# Reading a nanobody interface on a Pasteurellaceae endonuclease domain

The surface this nanobody covers belongs to an endonuclease domain-containing protein from Pasteurellaceae. It consists mainly of a helix mixing acidic and hydrophobic side chains, a neighboring strand and the acidic tail of the chain.

Target: MRKKESPRLKKFAKKLRNEMTQEEYLLWQEIRRRQINGVRFLRQKVIGNYIVDFVSLEKKLIIELDGSQHSEQIEYDNKRTSFLKQQGFQVVRFWNSEVVYEMDMVLEILWNLTTTEE

Starting nanobody: QLQLVESGGGLVQAGGSLRLSCTASGSGFYMGWFRQGPGKEREFVASIGVRSGMTYYVDSVKGRFTISRDNAKNTLYLQMNSLKSEDTAVYYCAALTLVDPRPVWHWGKGTRVTVSS

Backbone model:
Amino acid sequence: MRKKESPRLKKFAKKLRNEMTQEEYLLWQEIRRRQINGVRFLRQKVIGNYIVDFVSLEKKLIIELDGSQHSEQIEYDNKRTSFLKQQGFQVVRFWNSEVVYEMDMVLEILWNLTTTEE
Amino acid sequence: QLQLVESGGGLVQAGGSLRLSCTASGSGFYMGWFRQGPGKEREFVASIGVRSGMTYYVDSVKGRFTISRDNAKNTLYLQMNSLKSEDTAVYYCAALTLVDPRPVWHWGKGTRVTVSS
């Protein structure tokens, strides 16, 4: 039996897309549906007391996108990163401008971080 | 600590060719060439993914420049053909690593290319 995607699922997907920043949307289009090394990424996942932008649970890899930062926000981001690493995750952070203007660099990094090294 | 040493720059007539080399003391996962012309900001020229082998070029050099890498020698090359006066610049070898948690470019000291008309 072929199941048609329900109207509720389509509405939910649209809601998630409408809640993304432009930069999150751009990156999501490149990593969704296992496009990078067959790895599944999730959006807006709760880990501890943080909601992370993207995560691969199987690779224990978190991706965070940042706008311009003041020094106070830098310290907060460092504490957030340290906590996530304590939970067993590798964290990579990209500036929003890197996602917009240097997507090929972003994807090459993600390809390398999701490649199983023997 | 990652060290990048460029060579192969020099003076060449317009229409000529040069081959730049860059020897790296370790590997990044993405390497490339950037250049800085007189009075200009540093600009991207070409890059190559170390594992993927995928290459990228700025439009102004497509068809004239070829980036390549010798994995055994950990050496990056830039073959520059049909050189124009606009290609006059200091050329920098660059390698991309992850310095937790951010990508970081490492730079060589540069090699000067002067294209005479």

Numbering is sequential along each chain, with no antibody scheme. On the target, the helix includes D104 to L113, the strand Q90 to W95, and the tail T115 to E117. All structures and binding effects here are model predictions, and experiments might disagree. Each design is built on, and compared with, the best so far, called the reference.

## 1. M54R and P101G

What happens with M54R in the binder's second binding loop (CDR2) and P101G in its third (CDR3)? The modelled interface improves greatly, and this design becomes the reference. M54 has no steady partner, whereas R54 forms a salt bridge with target E108. Glycine gives up proline's packing against target T81, V91 and R93 but keeps the backbone hydrogen bond to R93. The new charge pair plausibly helps, though neither edit is tested alone.

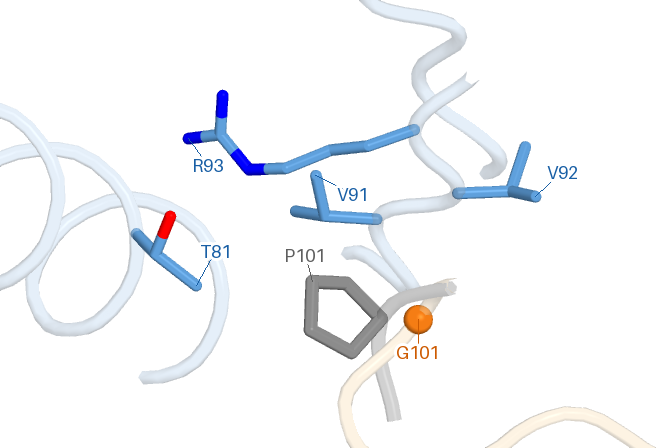
P101G near target T81, V91 and R93, with the old side chain gray, the new orange and target residues blue. Throughout, dashed lines are the polar contacts of just the one model drawn; the discussion ignores those that don't recur across predictions.

## 2. S52N

Does S52N suit CDR2? It is predicted to be very harmful. Serine hydrogen-bonds to target E108 and rests against W111, while asparagine leaves both for T115. The site probably favors a small hydroxyl over a longer amide.

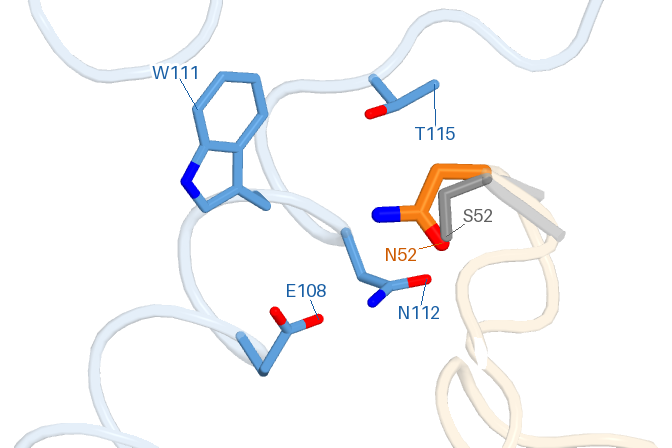
S52N near target E108, W111 and T115, with the old binder overlaid on the new pose.

## 3. Y30I

What does Y30I do in the first binding loop, CDR1? The edit is computed to be favorable and joins the reference. Isoleucine lies against target M105 and E108, as tyrosine does, while binder Y56 loses contact with E108. A compact aliphatic group may fit better, but the contacts do not explain the gain.

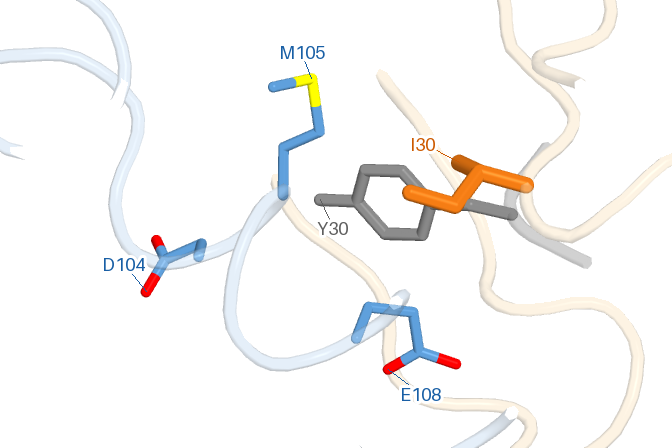
Y30I beside target D104, M105 and E108.

## 4. I30D and R51S

How do I30D and R51S fare together? By the model, the design is about as likely to bind, so the reference stays. D30 gives up packing on the helix and sits near the like charge of target E108, and S51 loses the salt bridge to target E117. Both hydrogen-bond to target N112, which may compensate.

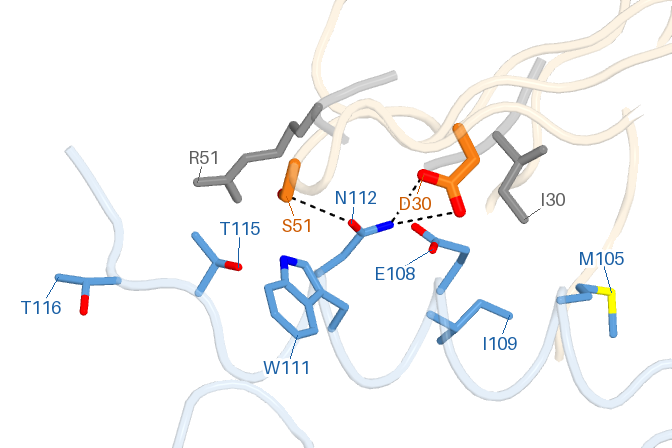
I30D and R51S among target M105, E108, N112 and T115.

## 5. P103Y

What follows from P103Y in CDR3? The modelled interface deteriorates sharply. Proline nestles against the hydrophobic target residues F94, M105 and I109. Tyrosine gains a hydrogen bond to target E98 but loses M105, and binder S52 loses its bond to target E108. The larger ring may unseat the binder.

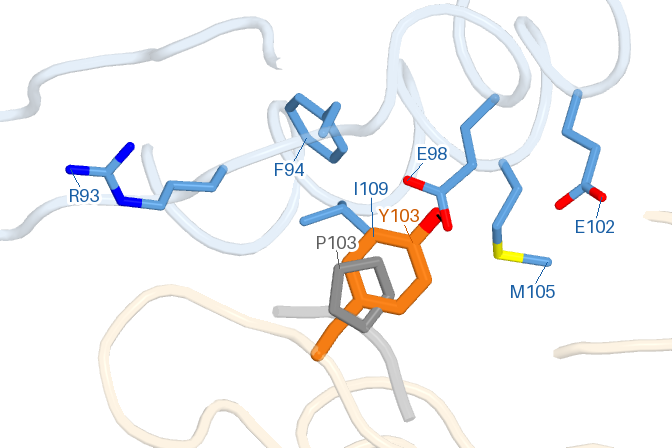
P103Y beside target F94, E98, M105 and I109.

## 6. I30R and S52H

How does the target receive I30R with S52H? The pair is computed to be strongly unfavorable. R30 trades packing for a salt bridge with target E108, and H52 keeps a hydrogen bond there, but binder R54 loses its own bridge. Three large side chains may be crowding one carboxylate.

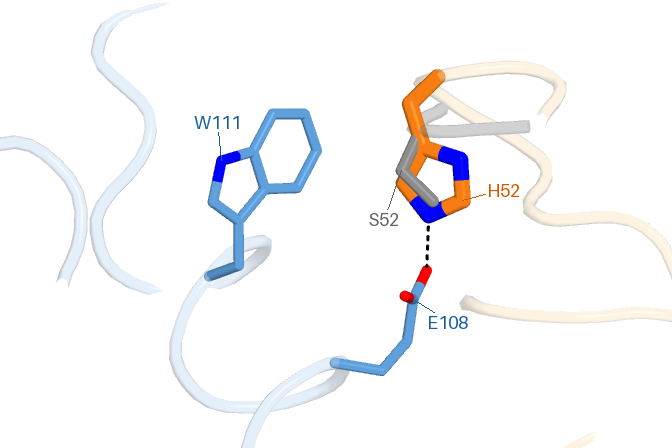
S52H beside target E108 and W111.

## 7. R51T and P103M

What about R51T with P103M? This design is less likely to bind, by the model. Threonine hydrogen-bonds to target N112 in place of arginine's contacts with W111, T115 and E117. Methionine keeps target F94 and I109 but exchanges M105 for E98. Either edit could be responsible.

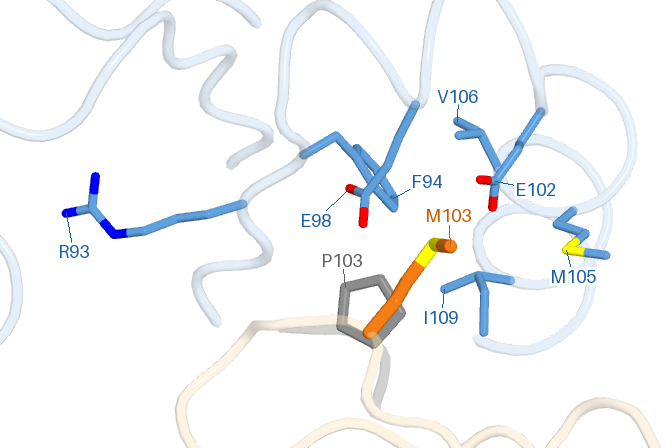
P103M near target F94, E98, M105 and I109.

## 8. V50N

Does V50N in CDR2 make a difference? It is predicted to be harmful. Valine has no lasting target contact, and asparagine only grazes target E108. Binder R51 and S52 both lose target W111, suggesting that valine helps position the loop.

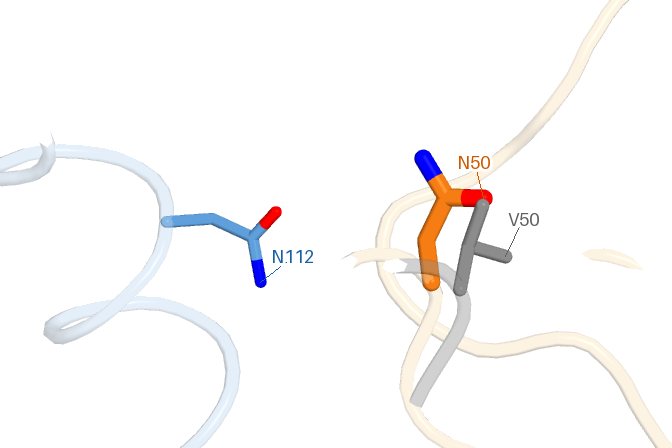
V50N near target N112.

## 9. G49N and R54W

Where do G49N and R54W, both in CDR2, lead? The modelled interface deteriorates greatly. Glycine only brushes target E108, and asparagine hydrogen-bonds to its backbone. Tryptophan, however, forfeits the E108 salt bridge and finds no steady partner, and binder S52 loses its bond too. One backbone bond seems a poor exchange for these two.

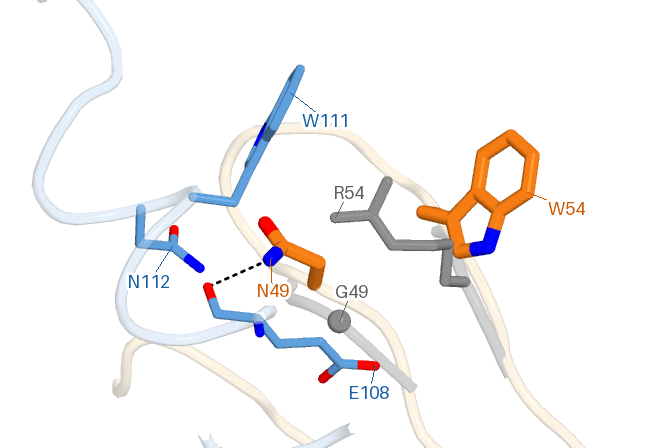
G49N and R54W near target E108, W111 and N112.

## 10. R102E

What does reversing a CDR3 charge with R102E do? The model makes binding far less likely. Arginine forms a salt bridge with target D66 and lies along R93 and W95, despite sharing R93's charge. Glutamate pairs with R93 but loses the rest, which apparently matters more than relieving the repulsion.

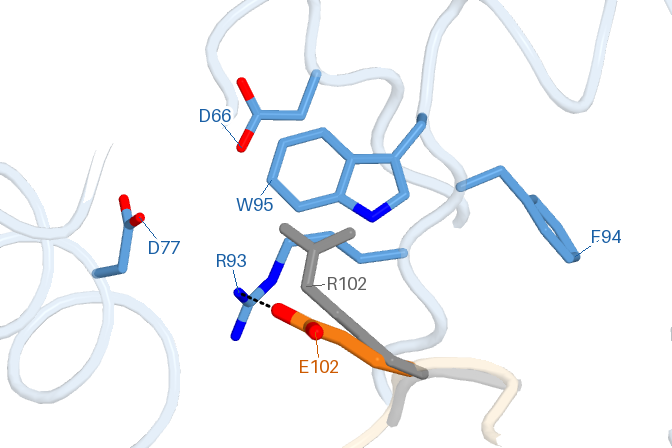
R102E among target D66, R93 and W95.

## 11. P103R

How does P103R compare? It is predicted to be very harmful. The model cannot place this design reliably, so its contacts are unknown. A long, charged side chain plausibly suits proline's hydrophobic patch poorly.

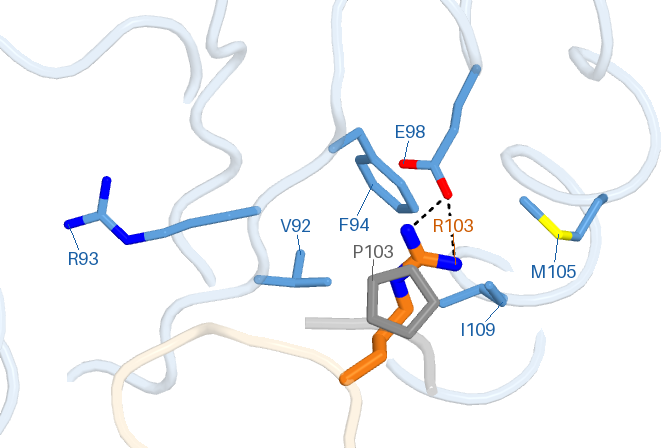
P103R near target F94, M105 and I109.

## 12. R102I and P103A

What comes of combining R102I and P103A? The pair is computed to be unfavorable. The binder shifts, losing the bridge to target D66 and the packing at both positions. Isoleucine merely skims target R93, and alanine target I109. Both may be too short to replace the old contacts.

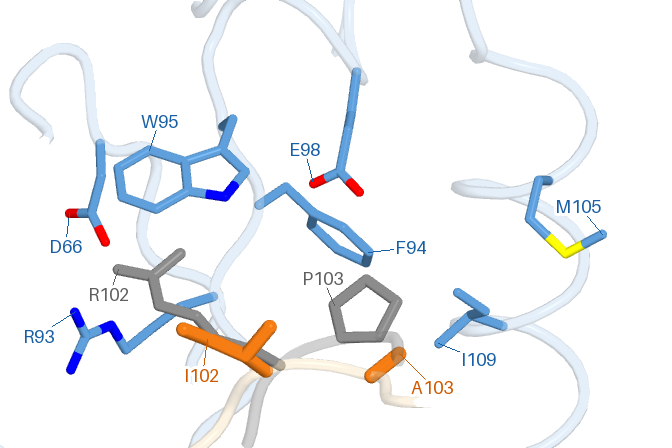
R102I and P103A near target D66, R93, W95 and I109.

## 13. F29V

What is the effect of F29V in CDR1? It is predicted to be harmless but no real gain, and the reference keeps F29. Phenylalanine touches target N112 and L113, while valine touches I109 and N112. An aromatic ring seems dispensable here.

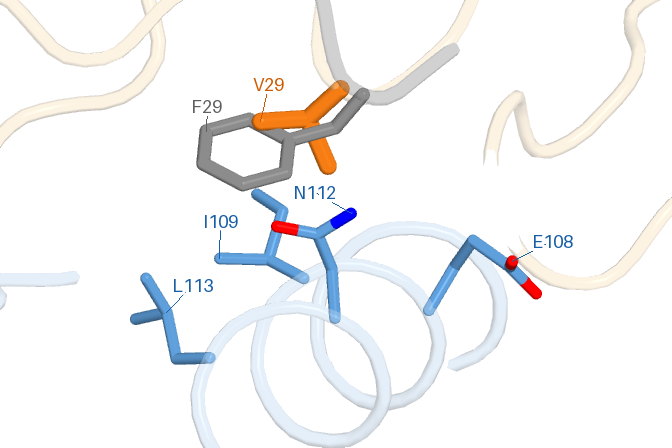
F29V beside target I109, N112 and L113.

## 14. I30R and R54K

How does I30R fare alongside R54K? Binding becomes much less likely, by the model. R30 bridges to target E108 but leaves M105, and K54 holds no steady contact. As in design 6, a bridge from position 30 appears not to make up for what is lost, though neither design isolates I30R.

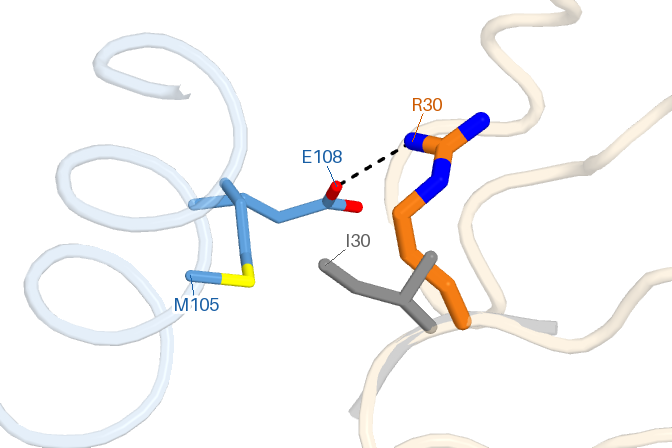
I30R beside target M105 and E108.

## 15. P103N

What does a small amide bring in P103N? The edit is computed to be highly unfavorable. Asparagine hydrogen-bonds to the backbone of target R93 but abandons F94, M105 and I109. Covering that patch is probably worth more than the polar bond.

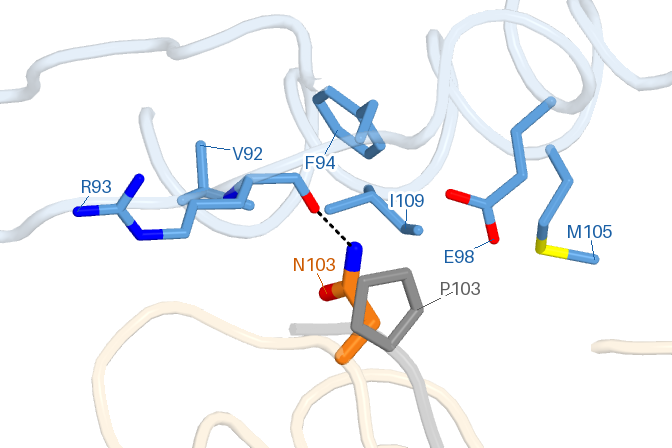
P103N near target R93, F94, M105 and I109.

## 16. S52H and R102N

What happens when S52H meets R102N? The modelled interface deteriorates severely. The binder shifts, with H52 leaving target E108 and W111 for T115. N102 loses target D66 and W95 and scarcely reaches R93. Two anchors seem to loosen at once.

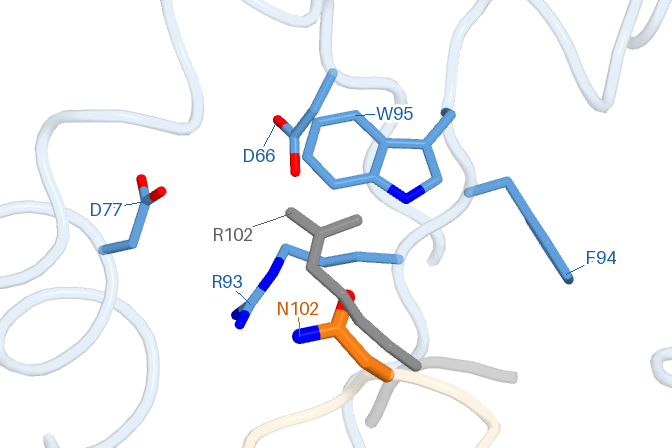
R102N among target D66, R93 and W95.

## 17. G49N and P103V

What results from G49N with P103V? The pair is predicted to be very harmful, and no dependable placement emerges to explain why. Replacing glycine and proline could alter the shapes of both loops, but the two effects cannot be separated.

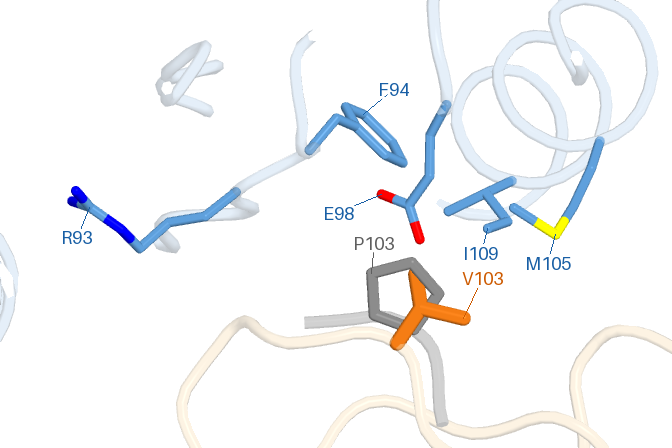
P103V near target F94, M105 and I109.

## 18. L98Y and R102E

How does CDR3 respond to L98Y with R102E? By the model, this design is far less likely to bind. In the reference, leucine sits against target V92, I109 and L113, but the new arrangement is too uncertain to read. R102E alone carries a large predicted cost, so tyrosine's share is unknown.

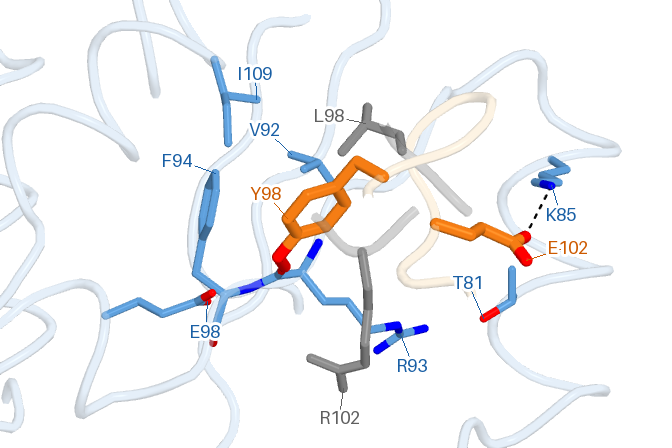
L98Y and R102E near target V92, R93 and I109.

## 19. R51Y

What does an aromatic ring do in R51Y? The edit is computed to be unfavorable. Tyrosine preserves the packing against target W111 and T115 but loses the salt bridge to E117. That bridge probably contributes, although design 4 suggests other contacts can offset its loss.

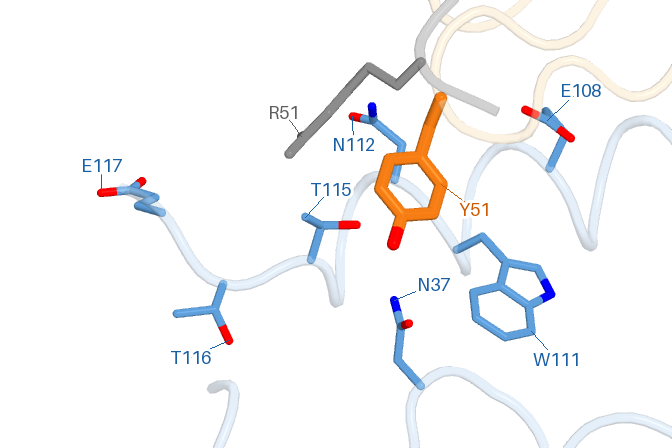
R51Y beside target W111, T115 and E117.

## What the predictions favor

Design 3, carrying Y30I, M54R and P101G, ranks highest. By the model, it is far more likely to bind than the start, and its interface is predicted with confidence.

Its sequence: QLQLVESGGGLVQAGGSLRLSCTASGSGFIMGWFRQGPGKEREFVASIGVRSGRTYYVDSVKGRFTISRDNAKNTLYLQMNSLKSEDTAVYYCAALTLVDGRPVWHWGKGTRVTVSS

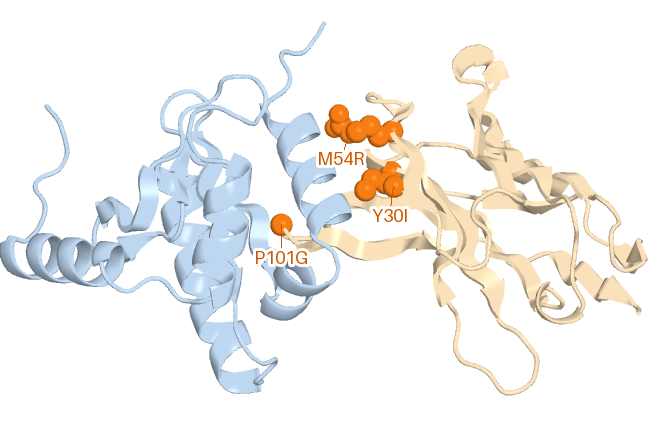
The whole final complex, with the target pale blue, the binder pale orange and side chains that differ from the start as orange spheres.

In CDR3, the predictions favor proline at 103 against target F94, M105 and I109, and arginine at 102 reaching target D66 and W95. Every design replacing either ranks lower. Binder G101 holds the target strand through its backbone, while L96 and L98 add hydrophobic cover.

In CDR2, they favor a small hydroxyl at 52 and arginine at 54, both engaging target E108. Arginine at 51 reaches target E117, and valine at 50 may support the loop. CDR1 seems more tolerant: isoleucine is preferred to tyrosine at 30, and phenylalanine or valine serves at 29.

The predictions argue against polar or bulky side chains at binder position 103, an acid at 102, larger residues at 52, and new bonds to target E108 that come at the expense of those from S52 and R54.